The target is the YbhB/YbcL family Raf kinase inhibitor-like protein from Candidatus Aquicultor secundus.

Target sequence: MKLTSSAFHNNSAIPVKYANTGVPGGQNISIPLGWQDAPAGTKSFAISIIDTSANNWVHWMVINIPAATTSLPEGASGKKMPAGSKELTNTFGTPGYGGPQPPPGSGPHNYVTTIYALNVDTASMSEQPAADRFEQALDGKVLAKTSLTGMFSQ

Starting minibinder sequence: DREEALREWMRRFMKEQMGFSEEEARRYVELFKRVLREAREGAEALAEAAEELKEELLRVAAKRRPSPEKLDYALSSLELIIKRIDEERRKQ

Here is the predicted structure of the unmutated complex.
């Protein structure tokens, strides 16, 4: 299974338009994503974006993405998510995508997007799980997972 | 100016994520300005200024009760920022 973005390459800079509105030039637009080669038996997808450089601050969590889905367009969060999907509350306290907003001068932060191919059509979890609780809620349901890392600093 | 951007980031983060009042956030930023000043002017009291800033973070957090995730992030970010300030001054 492979995960890509049309906006950046793995281990490369995330363009500033995808950063939070508190960042100069940031527009809080969710990143575009594409994936392929999901295992047979996949019934849904889950996605997370986590700042692994900052105690796993959660920037996006989505569950119940239909098995036929292979991409999310730029700016999908809060607007054009697949029918049936559910955007959970991020660590900022808002539903959906909250873009990078690292402390200026703290160096580049790693924002890890992970996609999970699941053997169930619906996952059950709290509305605002911490990163480890999100992963725990998926234990035993994951057929495959893969990640895409973007970097951002200000 | 990167320093001004960091001070504004701190002010906003403390208010928006940590539940600080405007006055509490401004006081926190004033203590951070002392850290920056000590780093420039010979750094003799840098560790003391940094400790005072951390104590203020913890004091207001005990009152405002931000989530554990947010408090951990604030503490980790402060440690990283102080470490980088100290490293930069050591390079002269």
């Amino acid at each position: 299974m492979k995960l890509t973005s049309s906006a950046f390459h793995n281990n490369s800079a995330i363009p500033v338009k995808y950063a939070n509105t508190g960042v100069p030039g940031g527009q809080n637009i969710s990143i575009p994503l594409g994936w392929q080669d999901a295992p047979a038996g996949t019934k849904s997808f889950a996605i997370s974006i986590i700042d692994t450089s900052a105690n796993n601050w959660v920037h996006w969590m989505v569950i119940n993405i239909p098995a036929a889905t292979t991409s999310l367009p730029e700016g999908a969060s809060g607007k054009k998510m697949p029918a049936g999907s559910k955007e959970l509350t991020n660590t900022f306290g808002t539903p959906g995508y909250g873009g990078p907003q690292p402390p200026p001068g703290s160096g580049p932060h790693n924002y890890v997007t992970t996609i999970y191919a699941l053997n169930v059509d619906t996952a059950s979890m709290s509305e605002q799980p911490a990163a480890d609780r999100f992963e725990q809620a998926l234990d035993g349901k994951v057929l495959a997972k893969t990640s895409l890392t973007g970097m951002f600093s200000q | 100016d990167r320093e001004e951007a960091l001070r504004e980031w701190m002010r906003r983060f403390m208010k928006e994520q940590m539940g600080f009042s405007e006055e509490e956030a401004r006081r926190y930023v004033e203590l951070f300005k002392r850290v920056l000043r000590e780093a420039r002017e010979g750094a003799e009291a840098l560790a003391e200024a940094a400790e005072e800033l951390k104590e203020e973070l913890l004091r207001v957090a005990a009152k405002r009760r931000p989530s554990p995730e947010k408090l951990d992030y604030a503490l980790s970010s402060l440690e990283l920022i102080i470490k980088r300030i100290d490293e930069e001054r050591r390079k002269q």

Every structure and outcome described here comes from computation, and none has been measured.

The first mutant is p.Arg2Tyr+p.Arg84Lys; predicted binding to the target is diminished. Arg84, on the binder's helix 4, rests against the target's Ser106 and hydrogen bonds to its backbone. The shorter lysine loses both interactions and only grazes target Gly105. On helix 1, Arg2 brushes target Pro104 and Gly105, and tyrosine does much the same while also brushing Gln154. The lost hold on Ser106 is a plausible cause, but the two changes are not separated here. Both are dropped.

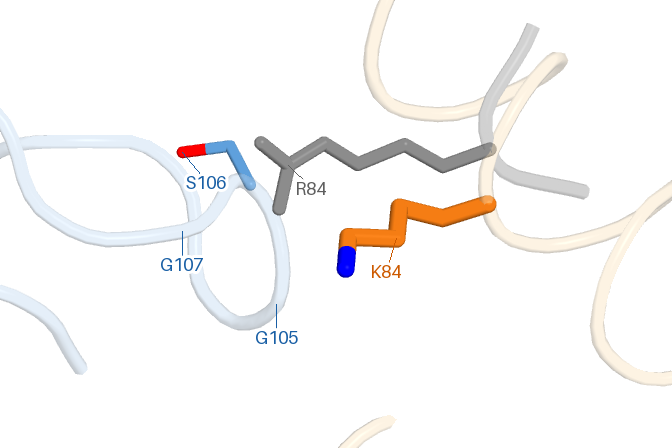
Close-up of p.Arg84Lys with target Gly105, Ser106 and Gly107; in the close-ups, the old side chain is gray, the new one orange and the target's residues blue. These views use one predicted model apiece and draw its polar contacts as dashes; the description keeps to bonds found in a majority of the models.

Put simply, p.Ala5Trp+p.Trp9Thr is predicted to make this binder stick to the target far less tightly. Both positions lie on helix 1, facing a proline-rich target loop. Ala5 sits against Pro104, while Trp9 lies along Pro102, Pro103 and Pro104 and hydrogen bonds to the backbone of Gln101. Aromatic rings stack well on prolines, and threonine has neither the surface nor the reach to replace an indole. A tryptophan at position 5 may also crowd the loop. The mutant cannot be placed reliably on the target, so either change could be responsible, and neither is kept.

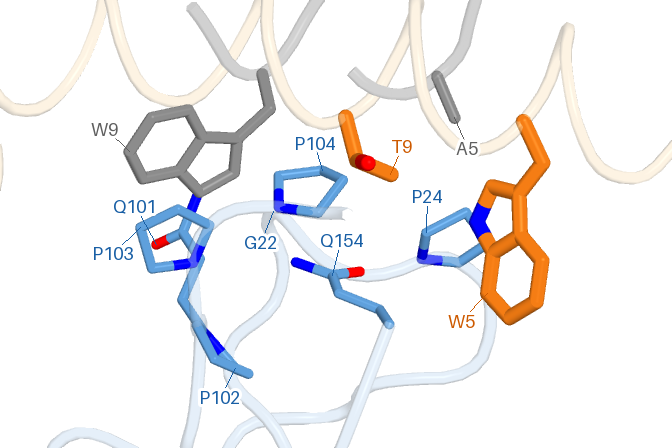
Close-up of p.Ala5Trp+p.Trp9Thr with target Gly22, Pro24, Gln101 to Pro104 and Gln154.

As long as p.Phe13Met is included, the binder is expected to underperform the best design so far. Phe13, one turn along helix 1 from Trp9, presses against Trp57 on a target strand. Methionine makes no consistent contact with the target. It is hydrophobic too, so the result suggests that this spot benefits from the flat, rigid face of a ring. Phe13 stays.

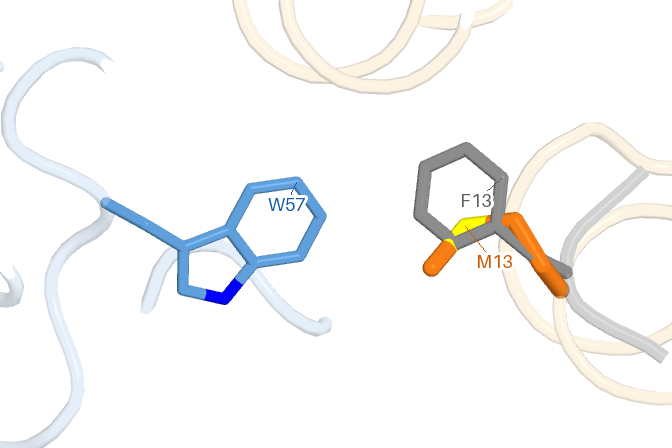
Close-up of p.Phe13Met with target Trp57.

The p.Tyr73Asp mutant's predicted binding falls far short of the best design so far. Tyr73 extends from helix 4 to cover the target's Ala54 and Trp57. With aspartate there, no dependable bound arrangement emerges. The change probably hurts twice, by removing a broad packing surface and by putting a negative charge beside nonpolar groups that cannot make up for the water it would shed. Tyr73 is retained.

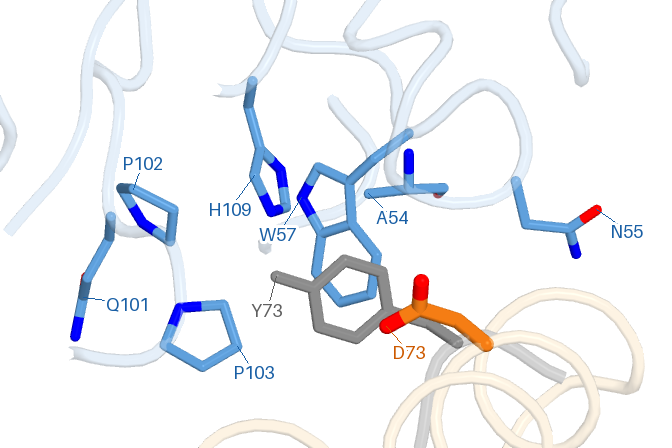
Close-up of p.Tyr73Asp with target Ala54, Asn55, Trp57, Gln101 to Pro103 and His109.

Here is the call for p.Phe13Met+p.Arg84Gly: predicted binding is down. Met13 only skims target Trp57, where phenylalanine sat firmly, and Gly84 has no side chain to take over arginine's packing and hydrogen bond at target Ser106. Elsewhere, binder Trp9 and Arg12 gain contact with target Gln101 and Gly22, respectively, without making up the difference. Since p.Phe13Met alone gives a broadly similar decline, this mutant does not establish a separate cost for losing Arg84. The starting sequence remains the best design so far.

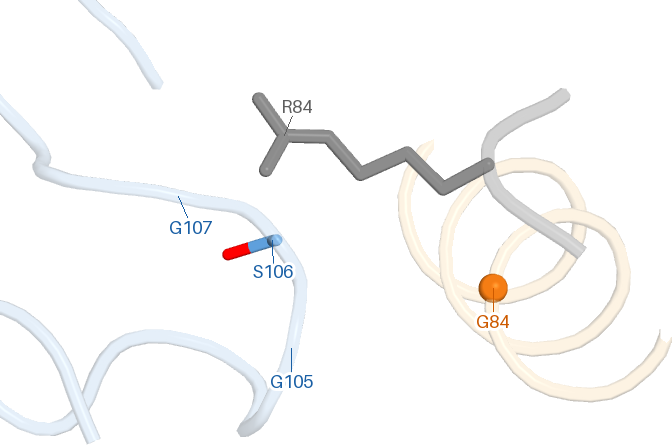
Close-up of p.Arg84Gly with target Gly105, Ser106 and Gly107.

The next mutant is p.Ser77Asn; predicted binding to the target is greatly enhanced. Ser77, one turn beyond Tyr73 on helix 4, only just reaches the target's Pro103. Asparagine settles against that proline, and the neighbouring binder residue Ser76 now meets target Ala54. A slightly longer side chain seems to fill a gap that serine leaves open, and its amide can form hydrogen bonds with nearby polar groups. This becomes the best design so far, and the following mutants carry Asn77.

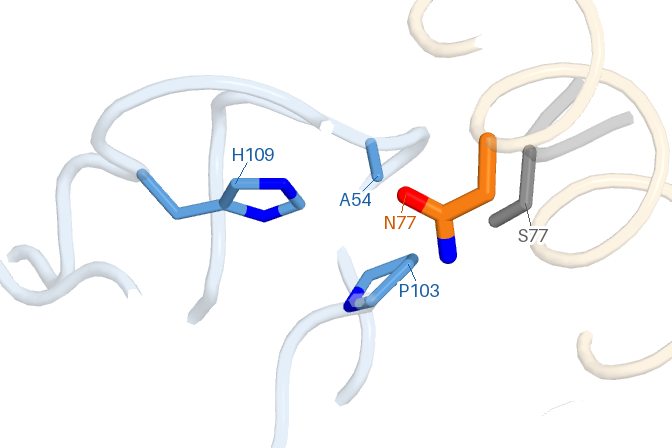
Close-up of p.Ser77Asn with target Ala54, Pro103 and His109.

In short, p.Lys70Tyr is predicted to loosen the binder's grip on the target greatly. Lys70, on helix 4, lies against the target's Trp57 and Thr91. Lysine offers a slender hydrocarbon stem for packing and a charged tip that can stay in water or interact favorably with an aromatic ring. Tyrosine is wider, stiffer and uncharged, and the mutant has no convincing placement on the target. Shape, charge or both could matter, and the change is discarded.

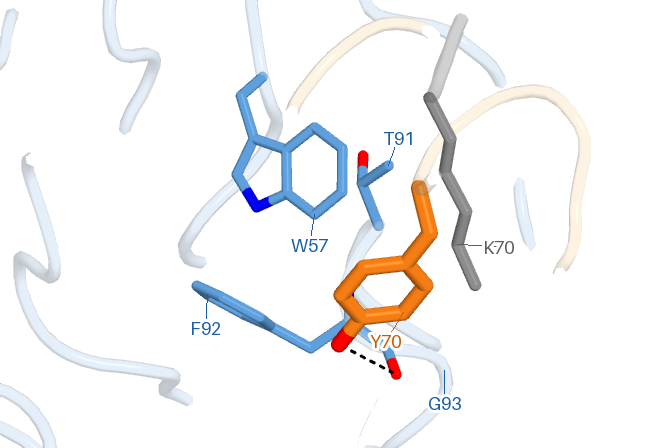
Close-up of p.Lys70Tyr with target Trp57, Thr91, Phe92 and Gly93.

With p.Arg2Thr included, the binder is expected to track the best design so far closely. In this background, Arg2 at the start of helix 1 rests on the target's Pro104 and Gly105. Threonine keeps the Pro104 contact and gives up Gly105. Arginine's length and charge apparently add little at this edge of the interface. With nothing gained, Arg2 stays.

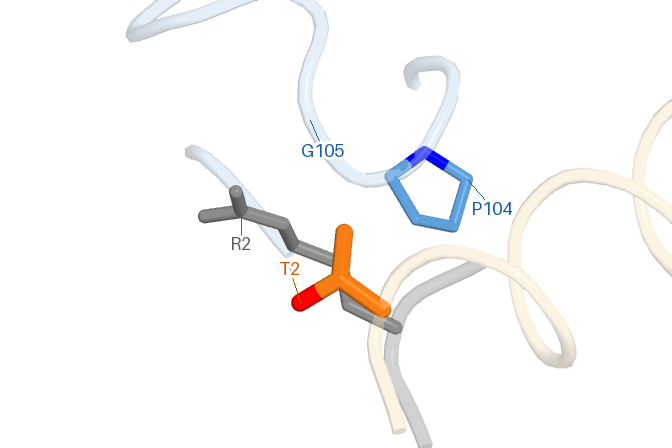
Close-up of p.Arg2Thr with target Pro104 and Gly105.

The p.Leu6Phe mutant's predicted binding is far below that of the best design so far. Leu6 fits against the target's Pro103 and Pro104, next to Ala5 and Trp9 on helix 1. With phenylalanine, the position of the binder on the target becomes uncertain. Although rings often suit prolines, this one may be too large or too flat for the space that a branched leucine occupies. The change is not kept.

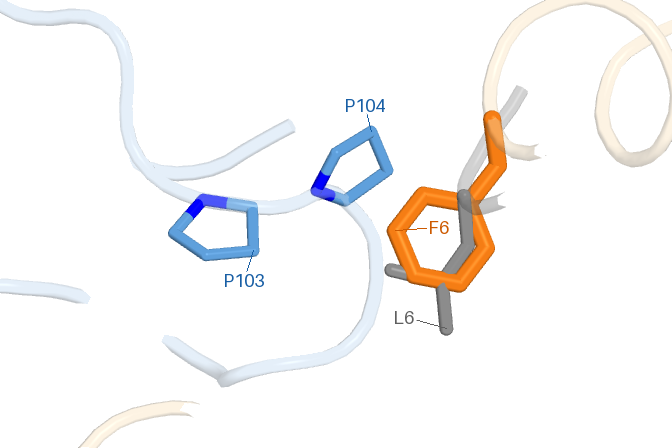
Close-up of p.Leu6Phe with target Pro103 and Pro104.

The call for p.Asn77Tyr+p.Arg84Leu is that predicted binding is sharply down. Tyr77 keeps asparagine's contact with target Pro103, reaches Ser106 and hydrogen bonds to the backbone of Pro104. Leu84 gives up arginine's packing on Ser106 and merely brushes Gly105. Binder Lys70 gains a hydrogen bond to the backbone of target Thr91, but binder Ala5, Leu6 and Glu69 lose their contacts with Pro104, Pro103 and Ala130, respectively. The bulky tyrosine may be shifting the binder, though the leucine could share the blame. New hydrogen bonds do not guarantee a better interface, and both changes are dropped.

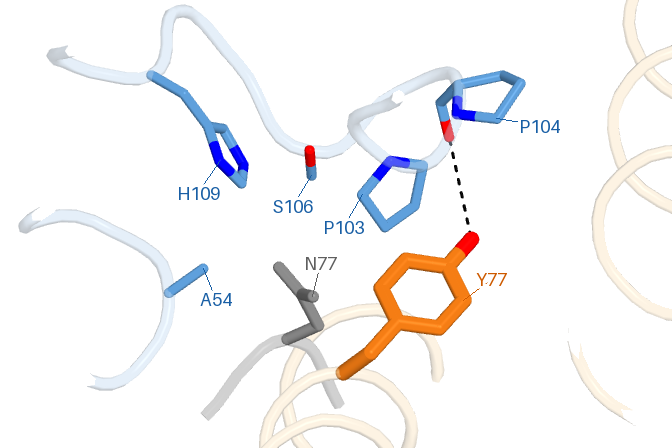
Close-up of p.Asn77Tyr with target Ala54, Pro103, Pro104, Ser106 and His109.

The next mutant is p.Lys70Met; predicted binding to the target is greatly diminished. Methionine resembles lysine in being long and unbranched, and might be expected to lie against target Trp57 and Thr91 in the same way. Yet this mutant, like the tyrosine one, yields no reliable complex. Bulk alone is therefore an unlikely explanation. Both replacements remove the charged amino group, which suggests that it matters, although the contacts do not show how. Lys70 stays.

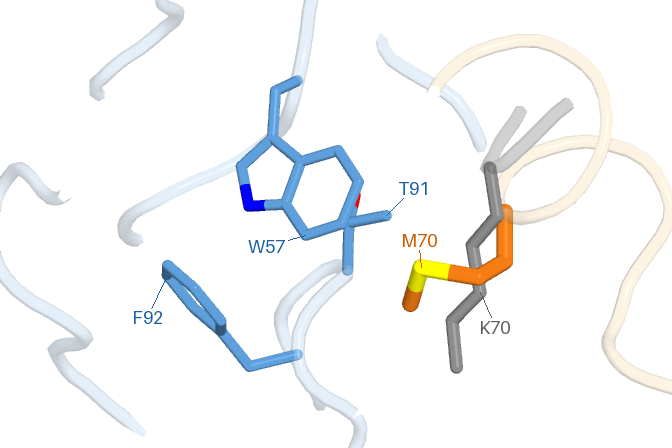
Close-up of p.Lys70Met with target Trp57, Thr91 and Phe92.

Put simply, p.Gln17Glu+p.Asn77Gln makes this binder stick far less tightly in the prediction. On helix 1, Glu17 contacts target Trp57 as glutamine does, but brings a negative charge to the ring. On helix 4, the longer Gln77 leaves target Pro103 and hydrogen bonds to the backbone of Ser53. Binder Arg84 gains a hydrogen bond to the backbone of target Gly105, while binder Glu69, Asp72 and Ser76 lose their packing on Ala130, Asn55 and Ala54, respectively. Helix 4 appears to sit less snugly, though the added charge could also contribute. Neither change is carried forward.

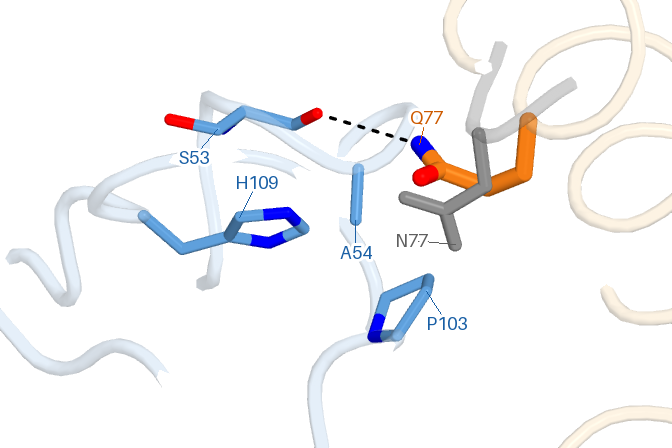
Close-up of p.Asn77Gln with target Ser53, Ala54, Pro103 and His109.

As long as p.Glu69Thr+p.Asp72Gly is included, the binder is expected to outbind the best design so far. Both positions are on helix 4. Glu69 touches target Ala130, whereas Thr69 rests on Thr91 and hydrogen bonds through its own backbone to Asn55. Asp72 packs against and hydrogen bonds to that same Asn55, which Gly72 hardly reaches. Binder Leu6 also loses contact with target Pro103. Trimming the two acidic side chains may let Asn55 approach the helix backbone, or may simply remove unfavorable charge. Neither change is tested alone, so the credit goes to the pair, which is carried forward in the new best design so far.

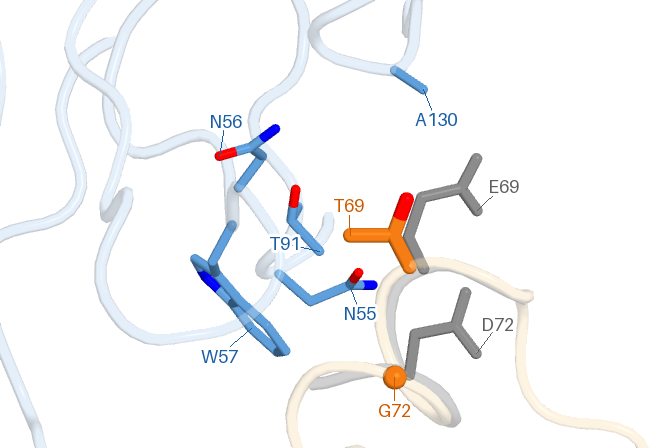
Close-up of p.Glu69Thr+p.Asp72Gly with target Asn55, Asn56, Trp57, Thr91 and Ala130.

The p.Ala5Ser mutant's predicted binding parallels that of the best design so far. Serine sits against the target's Pro104 just as alanine does. This helix 1 position seems to accept a small side chain with or without a hydroxyl group. The change offers no advantage, so Ala5 remains.

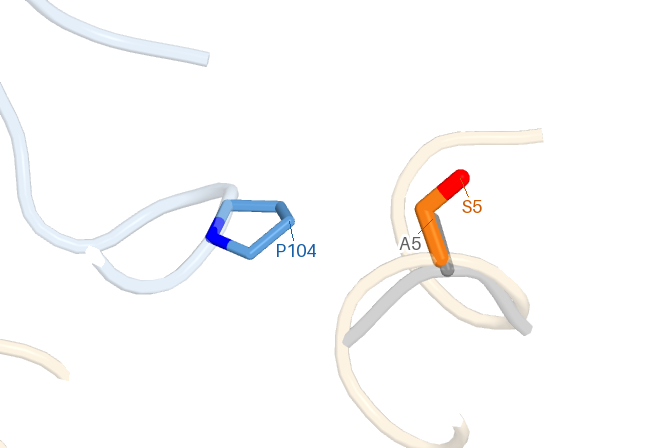
Close-up of p.Ala5Ser with target Pro104.

Here is the call for p.Ile82Val: predicted binding is flat. Position 82 is on helix 4, but neither isoleucine nor valine makes a lasting contact with the target. Shortening a hydrophobic side chain outside the interface presumably leaves the binding surface as it was. Ile82 is kept.

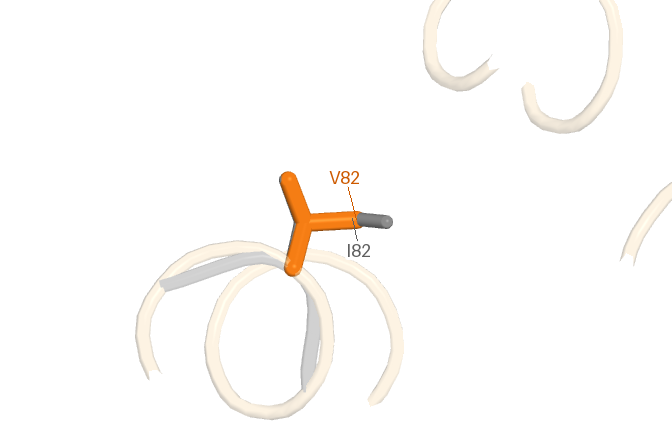
Close-up of p.Ile82Val, with no target residue near enough to be drawn.

The best design overall is p.Glu69Thr+p.Asp72Gly+p.Ser77Asn. It is predicted to bind far better than the starting design, and its interface is modelled with confidence. In that model, binder Asn77 both packs against target Pro103 and hydrogen bonds to His109.

Final minibinder sequence: DREEALREWMRRFMKEQMGFSEEEARRYVELFKRVLREAREGAEALAEAAEELKEELLRVAAKRRPSPTKLGYALSNLELIIKRIDEERRKQ

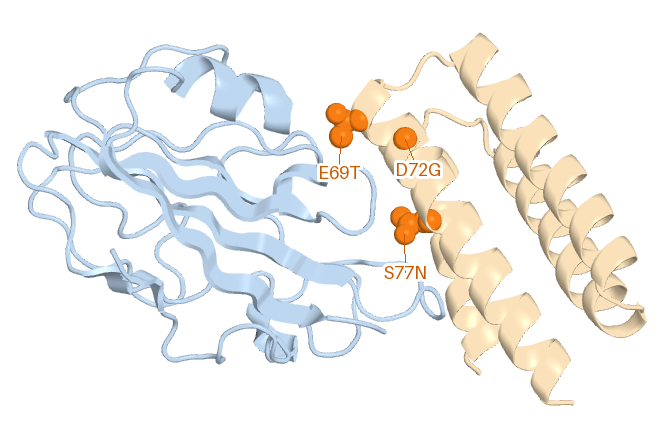
The whole final complex, with the target in pale blue, the binder in pale orange and the side chains that differ from the start as orange spheres.

The predictions favor a binder that holds both the target's Pro102 to Pro104 loop and the surface around Trp57. At the loop, they favor tryptophan at binder position 9, leucine at 6, a small residue at 5 and asparagine at 77, although the evidence for Trp9 rests on its contacts and a double mutant. Around Trp57, they favor aromatic rings at binder positions 13 and 73 and lysine at 70, with neutral Gln17 alongside. Near target Asn55 and Thr91, the small, uncharged pair Thr69 and Gly72 is preferred to the original acidic pair. Binder Ile81 and Arg84 cover target Ser106, but neither is tested alone. Binder positions 2 and 82 tolerate threonine and valine, respectively.

The changes to avoid, according to the predictions, are phenylalanine at binder position 6, methionine at 13, aspartate at 73, and tyrosine or methionine at 70. Tryptophan at 5, glutamate at 17 and side chains longer than asparagine at 77 also call for caution, though each appears only alongside another change. Overall, the predictions favor keeping the aromatic contacts intact and tuning side-chain size closely along helix 4.